Interviewer: The target is cytochrome c-553i from Granulibacter bethesdensis: MPHIKTRLAAVLLSVAFAGGAISAAHADDAPDYKKHVKDGKGDKTIAHGYNFYGDNCLRCHGPDGSGSSYAPNLTNSLKTMSYDTFTQTVINGRKNVSTTSDSVMPAFGEVADVVNNLDSIYMYLKARSDGALGRGRPKRFDD

The starting minibinder is: MIEEISVDVLIEKIRKSPDSFMMFFRSDSDDPDDAVRRIVDELGLEVEIERDEDYIIYLLKRPDAIIFGNARIRKGKPYKVRVHVFPRKRPQ

Folding the sequences together gives this model.
């Protein structure tokens, strides 16, 4: 099966080309949540991401980034979405138009609360997507 | 920062909004359930409410737009409601 061979080649090739597969994840200059998350808990940066997600994104994307009938599950989307695509979509919005329905992600590029906190929102959501944070308000480790 | 306005002003902005605009407002009310009740009563809207430990989501339905509201909850008390008005596009 070509998909099995592709995954096996990606596993072996990603070890040999650790920079290649890992470079795609690291080369997009994505903010890295890992120093902000410890044992399923978050610091001030993660708490900001959770709060600003709740203020600006949750009404459409649901609790914990889990999606709704109006917007996709971001924890699934971020498994494959680059940081550049994430930021471009949030800042500029996205419009999918069809003959039967429209879906609209509004542009947040002029919303200071979103723009100024975009990296913390991303880190919160990426940590959720990777399973590093559970559901609900992250508990704090940096009190 | 999202503009903070009275419930009366928010109602009029929603009432006058065309079907093709997006607006972002926050009510100055400390009681978001009451503020939303006033909005739906004055405008004859349907409302769906989803509650979580940390927030309340309000879905207010107009024929021409979907109005999303949310309020953060802290220490069991909800904060002021934020309202976003999005046009509902008809099929083309």
């Amino acid at each position: 099966m070509p998909h099995i061979k592709t995954r096996l080649a990606a596993v072996l090739l990603s070890v040999a080309f650790a920079g290649g597969a890992i470079s795609a994840a690291h080369a997009d200059d994505a903010p890295d949540y890992k120093k902000h998350v410890k044992d399923g808990k978050g610091d001030k940066t993660i708490a900001h991401g959770y709060n600003f997600y709740g203020d600006n994104c949750l009404r459409c994307h649901g609790p914990d980034g889990s999606g709704s009938s109006y917007a996709p599950n971001l924890t699934n989307s971020l498994k494959t979405m680059s940081y550049d695509t994430f930021t471009q979509t949030v800042i500029n919005g996205r419009k999918n138009v069809s003959t039967t329905s429209d879906s609209v992600m509004p542009a947040f590029g002029e919303v200071a609360d979103v723009v100024n906190n975009l990296d913390s929102i991303y880190m919160y959501l990426k940590a959720r997507s990777d399973g590093a944070l559970g559901r609900g308000r992250p508990k704090r480790f940096d009190d | 920062m999202i503009e903070e306005i009275s419930v009366d002003v928010l109602i009029e902005k929603i009432r006058k909004s065309p079907d093709s605009f997006m607006m972002f407002f926050r009510s100055d009310s400390d009681d978001p359930d009451d503020a939303v009740r006033r909005i739906v009563d004055e405008l004859g809207l349907e409302v769906e409410i989803e509650r979580d430990e940390d927030y309340i989501i309000y879905l207010l339905k107009r024929p021409d737009a979907i109005i999303f509201g949310n309020a953060r909850i802290r220490k069991g008390k909800p904060y002021k409601v934020r309202v976003h008005v999005f046009p509902r596009k008809r099929p083309q």

Designer: Every structure and binding outcome here comes from a model, and none is measured.

Interviewer: What would you expect the binder changes R72W and R90Q to do to binding strength?

Designer: Probably weaken it. The binder's Arg72 lies against target Asn51 and forms a salt bridge with target Asp55, while its loop residue Arg90 makes no lasting contact. Tryptophan cannot supply that charge pairing, which may explain the loss, but this design has no reliable predicted placement on the target. The start remains the running best.

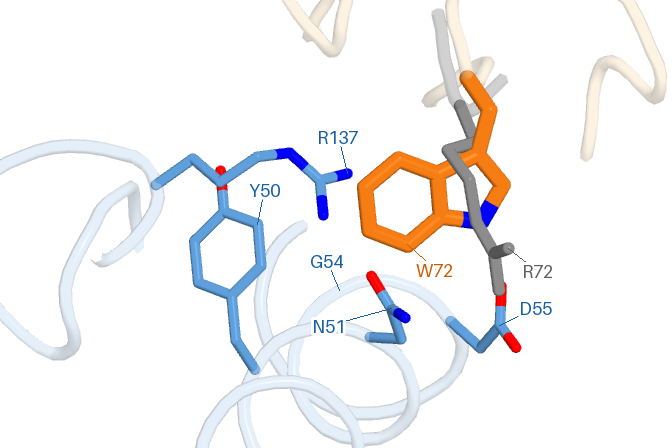
R72W near target Asn51, Asp55 and Arg137, with the old side chain gray, the new one orange and target residues blue. Throughout, dashed lines are the polar contacts of just the one model drawn; some don't hold up in repeat predictions, and the text doesn't count them.

Interviewer: Is L59I with F68W an upgrade over the running best?

Designer: No, it's predicted to be a large downgrade. The binder's Leu59 and Phe68, on strands 3 and 4, both rest on target Tyr70, and Phe68 also meets target Arg59 and Cys60. A bulkier ring or a differently branched side chain may fit this patch poorly, though the new arrangement is too uncertain to tell.

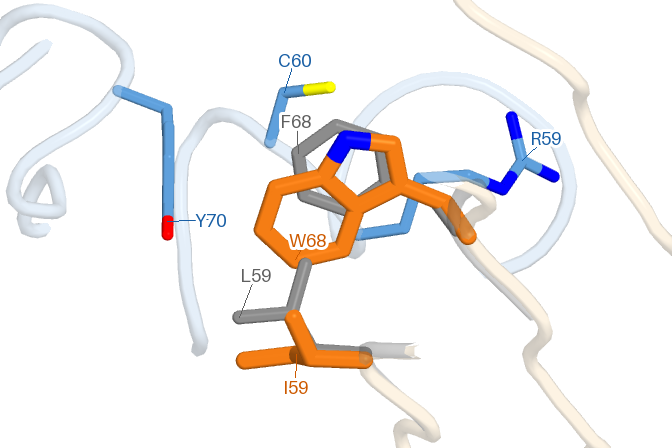
F68W and L59I laid onto the earlier design's pose, beside target Arg59, Cys60 and Tyr70.

Interviewer: Sort M1W with L59F into one of three bins: stronger binder, weaker binder, or no change.

Designer: Essentially no change, as modelled. The binder's Phe59 leans on target Tyr70 as leucine did, and its Trp1 only grazes target Glu110, where methionine had no steady partner. Position 59 seems to accept either hydrophobic side chain. Neither change is kept.

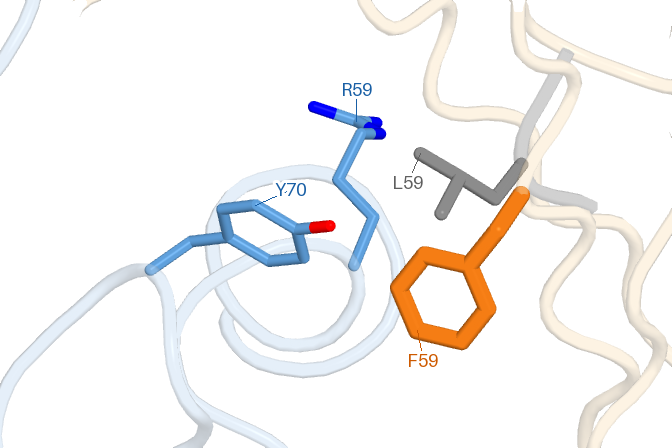
L59F beside target Arg59 and Tyr70.

Interviewer: Should M1Y with F68I be considered a downgrade?

Designer: Yes, a predicted downgrade, and the model cannot place it with confidence. The binder's Met1 has no steady contact to lose, so suspicion falls on position 68. Isoleucine may not cover target Arg59, Cys60 and Tyr70 the way a flat ring does.

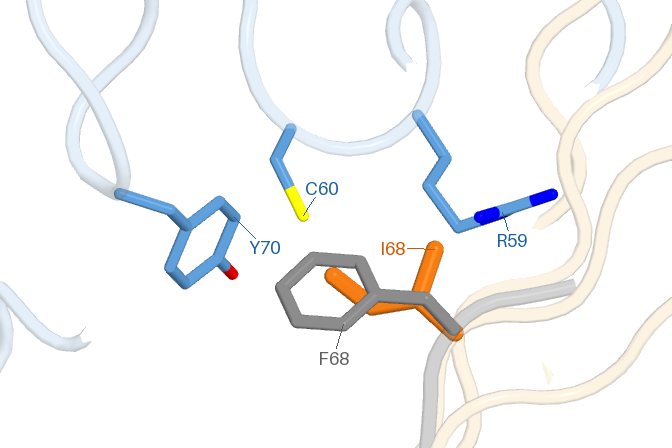
F68I beside target Arg59, Cys60 and Tyr70.

Interviewer: True or false: N70S with H84N strengthens binding.

Designer: True, predicted binding improves greatly, and this becomes the running best. The binder's Asn70 and His84, on strands 4 and 5, both hydrogen-bond to target Arg59 and press against it. The smaller Ser70 and Asn84 keep those hydrogen bonds, though position 84 gives up its packing and position 70 its bond to the backbone of target Gly54.

Elsewhere, binder Tyr55 gains a hydrogen bond to the backbone of target Asn51, binder Ile57 reaches target Pro63, and binder Arg82 loses its salt bridge to target Asp55. Smaller polar groups around Arg59 may let the sheet settle better, but neither change can take the credit alone.

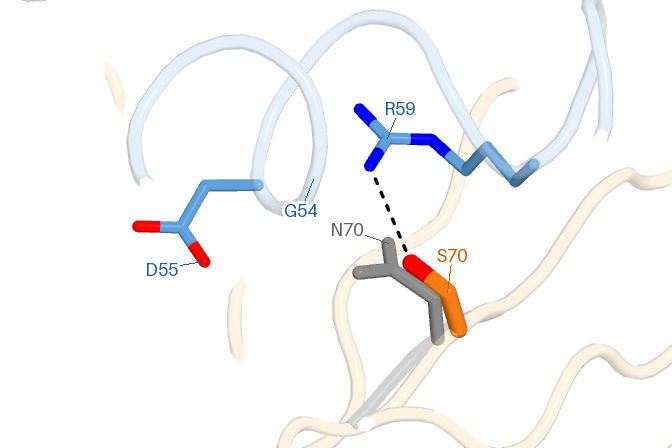
N70S beside target Gly54, Asp55 and Arg59.

Interviewer: On that new running best, what would you expect from F24N with R82K?

Designer: Probably weaker binding. The binder's Phe24, on strand 1, sits against target Phe108 and Val111, and asparagine loses that hydrophobic contact. Its Arg82 rests on target Asp55 and pairs with target Asp113, whereas lysine only brushes the surface. A new salt bridge from binder Arg88 to target Asp102 apparently doesn't compensate.

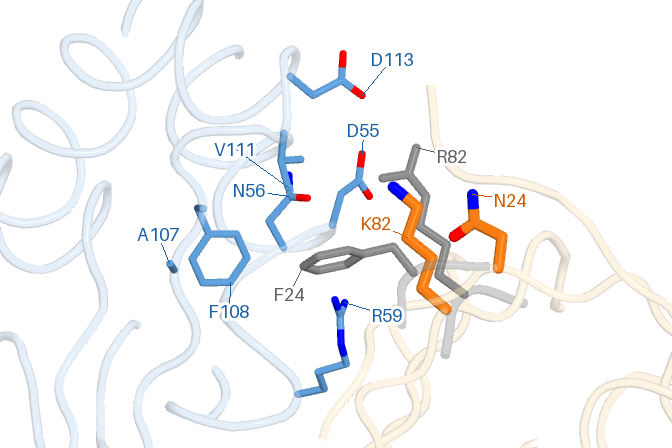
R82K and F24N with target Asp55, Phe108, Val111 and Asp113.

Interviewer: Is E50S with K61E an upgrade?

Designer: No, it's a computed downgrade. The binder's Glu50, on strand 2, just reaches target Pro63, and serine doesn't. Its Glu61 gains a hydrogen bond to target Tyr70, which lysine only skimmed, and further contacts appear elsewhere. The contacts don't explain this result.

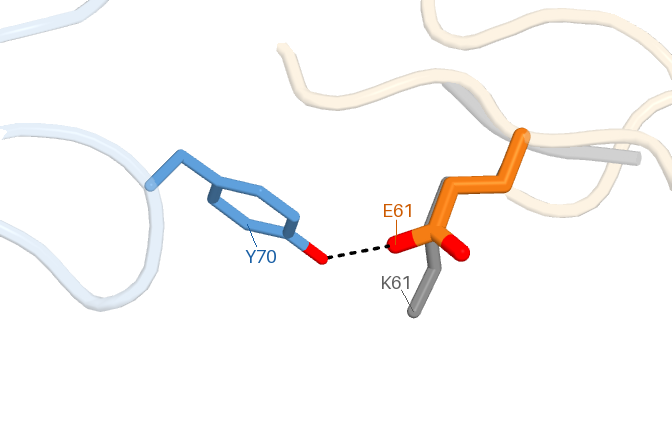
K61E beside target Tyr70.

Interviewer: Which bin for R72H with F86L: stronger, weaker, or no change?

Designer: Weaker, by prediction. The binder's His72 loses arginine's salt bridge to target Asp55, although binder Arg82 picks one up. On strand 5, binder Phe86 spans target Val104 and Pro106, while leucine holds only the proline. Either the lost charge or the reduced hydrophobic cover could be responsible.

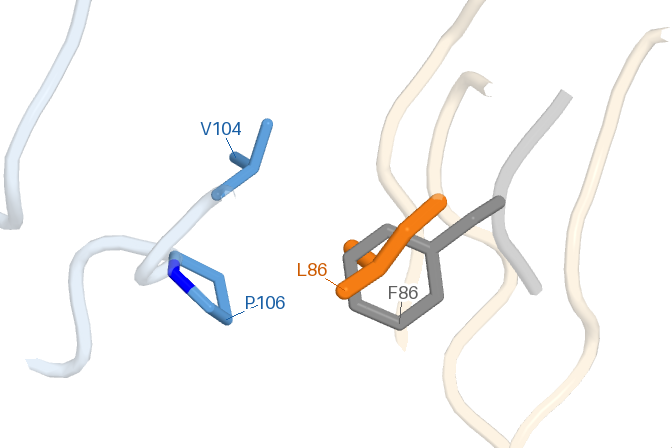
F86L beside target Val104 and Pro106.

Interviewer: Does M22F with D52Y count as a downgrade from the running best?

Designer: Yes, a modelled downgrade. The binder's Met22, on strand 1, touches target Pro106 and Phe108, but phenylalanine keeps only Pro106. Binder Tyr52 meets target Pro63 as aspartate did, while binder Ile57 loses that contact. Flexible methionine may follow this surface better than a rigid ring.

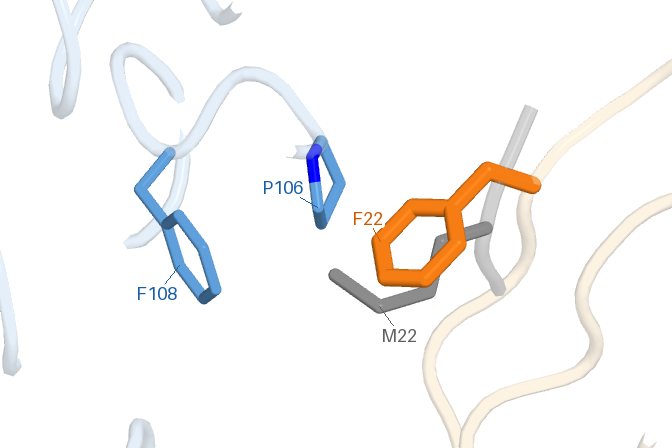
M22F beside target Pro106 and Phe108.

Interviewer: True or false: F24M with I57Y strengthens binding.

Designer: False; predicted binding gets much weaker. The binder's Met24 loses phenylalanine's hold on target Phe108 and Val111, as asparagine did, so being hydrophobic may not be enough there. On strand 3, binder Tyr57 keeps isoleucine's contacts with target Leu58 and Pro63 but loses target Arg59. The effects can't be separated.

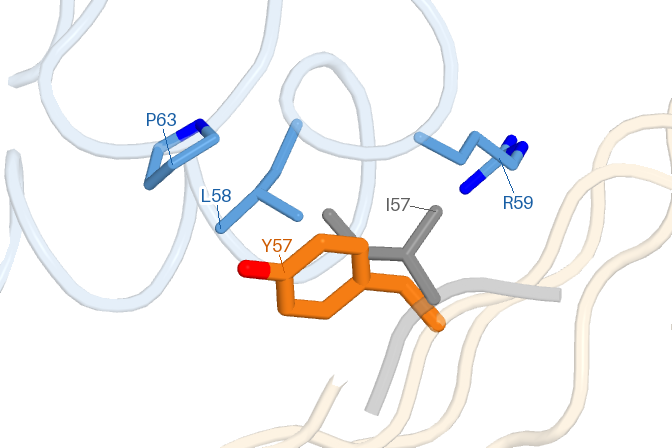
I57Y beside target Leu58, Arg59 and Pro63.

Interviewer: What should D54M with F86N do to binding, if anything?

Designer: Probably weaken it a great deal. The binder's loop residue Asp54 hydrogen-bonds to target Tyr50 and forms a salt bridge with target Arg137. Methionine touches both but makes neither bond. Binder Asn86 trades the ring's packing on target Val104 and Pro106 for a hydrogen bond to the Val104 backbone. Each site seems to get the chemistry that suits the other.

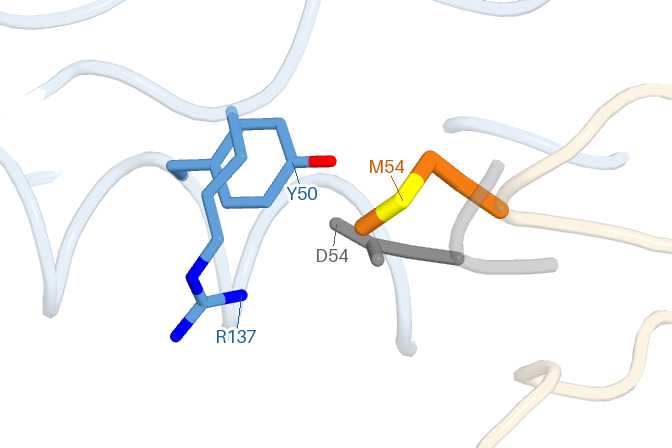
D54M beside target Tyr50 and Arg137.

Interviewer: Is M22A with K61R an upgrade over the running best?

Designer: No, it's expected to be a downgrade. The binder's Ala22 appears too short to reach target Pro106 and Phe108, and its Arg61 engages target Tyr70 as faintly as lysine did. Binder Arg82 also parts from target Asp113. The missing methionine packing is a plausible cause.

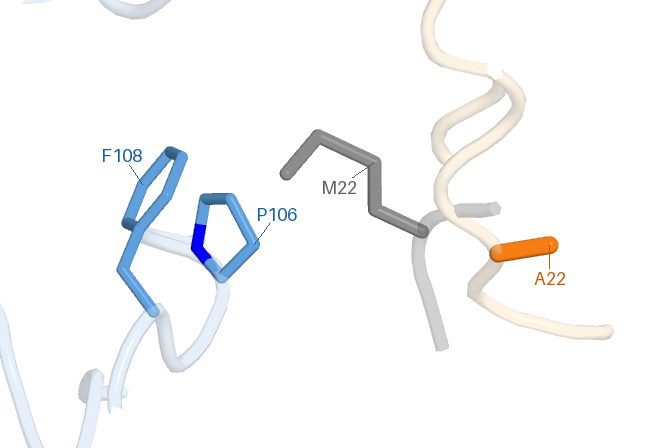
M22A beside target Pro106 and Phe108.

Interviewer: Sort E53Y with F68L: stronger binder, weaker binder, or no change.

Designer: A weaker binder, in the model. The binder's loop residue Tyr53 settles on target Gly136, replacing glutamate's faint contact with target Arg137. Its Leu68 keeps target Cys60 and Tyr70 but no longer covers target Arg59. Alongside the tryptophan and isoleucine designs, this suggests phenylalanine fits best, though each carries a second change.

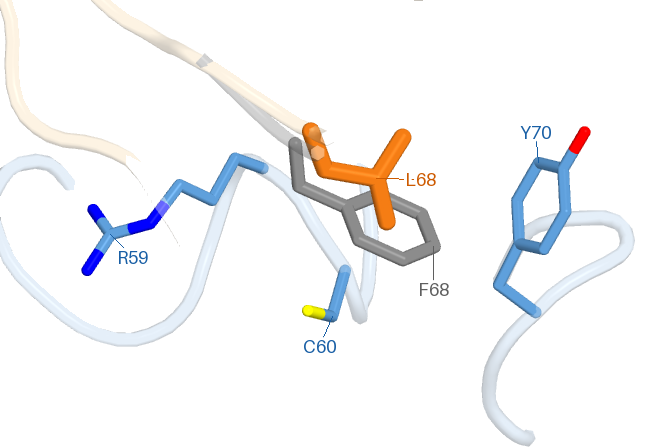
F68L beside target Arg59, Cys60 and Tyr70.

Interviewer: Should we consider R82P with F86E a downgrade?

Designer: Yes, a large predicted one, with no dependable bound arrangement. Both changes lie in the binder's strand 5. Proline removes arginine's contacts with target Asp55 and Asp113, and it tends to disrupt strands. Glutamate would put a charge against the target's nonpolar Val104 and Pro106. Either could be costly.

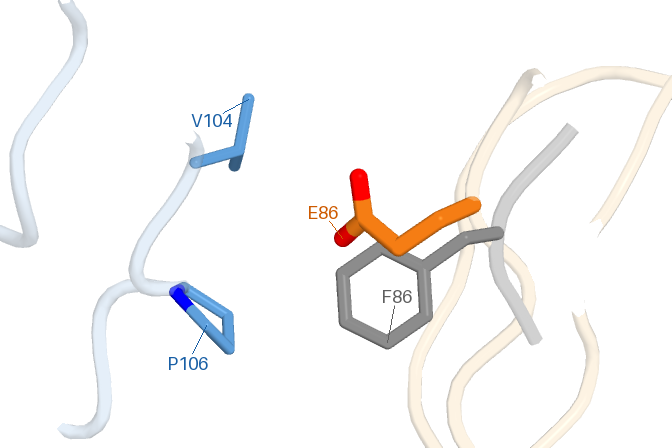
F86E laid onto the earlier design's pose, beside target Val104 and Pro106.

Interviewer: True or false: D52V with Y55H strengthens binding.

Designer: False; computed binding is far weaker. The binder's Tyr55 lies on target Gly54 and Leu58, and hydrogen-bonds to target Asp55 and the Asn51 backbone. Histidine keeps Asp55 and bonds to the Gly54 backbone, but lets go of Asn51 and Leu58. Binder Val52 touches target Leu58 as well as Pro63, yet binder Asp54 loses target Tyr50 and binder Ile57 loses target Pro63. The pair may shift this whole stretch.

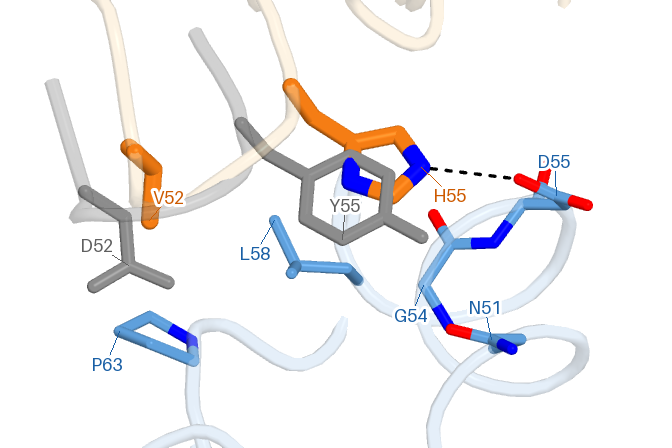
Y55H and D52V with target Asn51, Gly54, Asp55, Leu58 and Pro63.

Interviewer: What would you expect S70I with F86D to do?

Designer: Probably weaken binding sharply. The model finds no convincing fit, so I can only reason from the old contacts. The side chain of binder Ile70 cannot make serine's hydrogen bond to target Arg59 and may crowd it. Binder Asp86 brings a charge to where the ring covered target Val104 and Pro106.

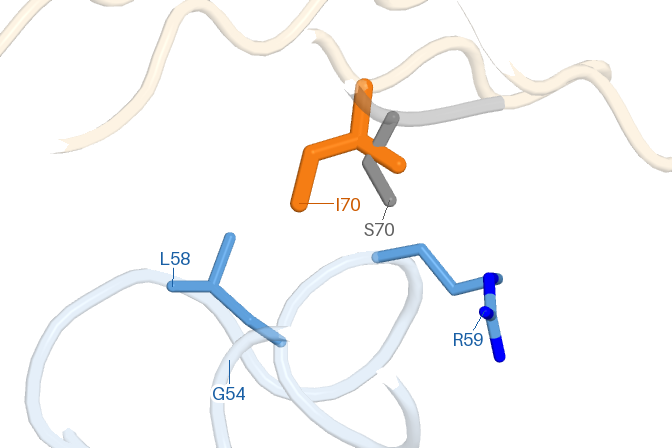
S70I beside target Gly54, Leu58 and Arg59.

Interviewer: Is D31K with R82Y an upgrade?

Designer: Yes, it's a predicted upgrade, and both changes are kept. The binder's loop position 31 has no steady target contact before or after. Its Tyr82 gives up arginine's salt bridge to target Asp113 and only grazes target Asp55 and Arg59, while its Arg72 gains a hydrogen bond to target Asn51. The contacts don't clearly explain the gain, but they suggest the Asp113 bridge is dispensable.

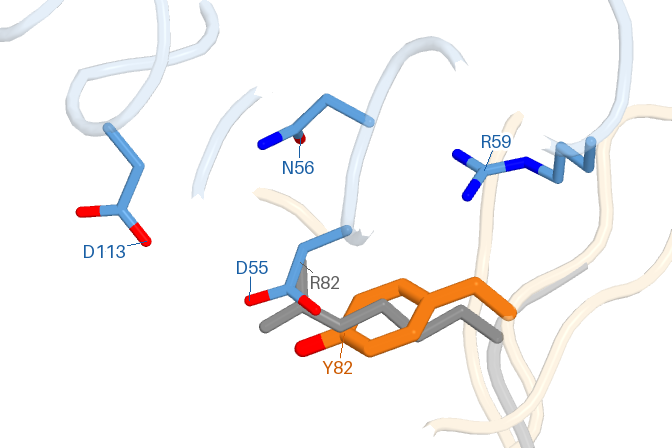
R82Y beside target Asp55, Asn56, Arg59 and Asp113.

Interviewer: Which design is best overall?

Designer: That one, carrying D31K, N70S, R82Y and H84N. It is predicted to bind far better than the start, with a confidently modelled interface. Its sequence is: MIEEISVDVLIEKIRKSPDSFMMFFRSDSDKPDDAVRRIVDELGLEVEIERDEDYIIYLLKRPDAIIFGSARIRKGKPYKVYVNVFPRKRPQ

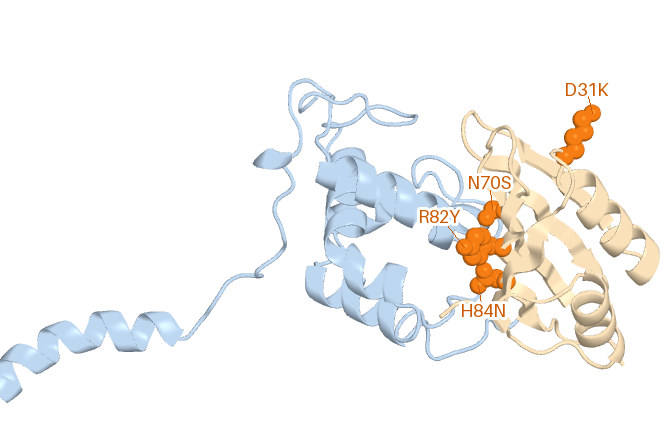
The final complex, with the target pale blue, the binder pale orange and the side chains from D31K, N70S, R82Y and H84N as orange spheres.

Interviewer: What does this target want from a binder?

Designer: The changes come in pairs, so preferences at single positions are inferences. Around target Arg59, the predictions favor small hydrogen-bonding side chains, the binder's Ser70 and Asn84. Nearby they favor hydrophobic cover: binder Phe68 over target Arg59, Cys60 and Tyr70, binder Ile57 on target Leu58 and Pro63, and leucine or phenylalanine at binder position 59. The target's nonpolar patch of Val104, Pro106, Phe108 and Val111 appears best served by the binder's Phe86, Met22 and Phe24.

On the polar side, they favor binder Asp54 facing target Tyr50 and Arg137, with binder Tyr55 and Arg72 engaging target Asn51 and Asp55. Binder position 82 need not be charged. They argue against polar or charged residues at binder position 86, replacing the phenylalanines, shortening Met22, adding bulk at 70, and putting proline in an interface strand.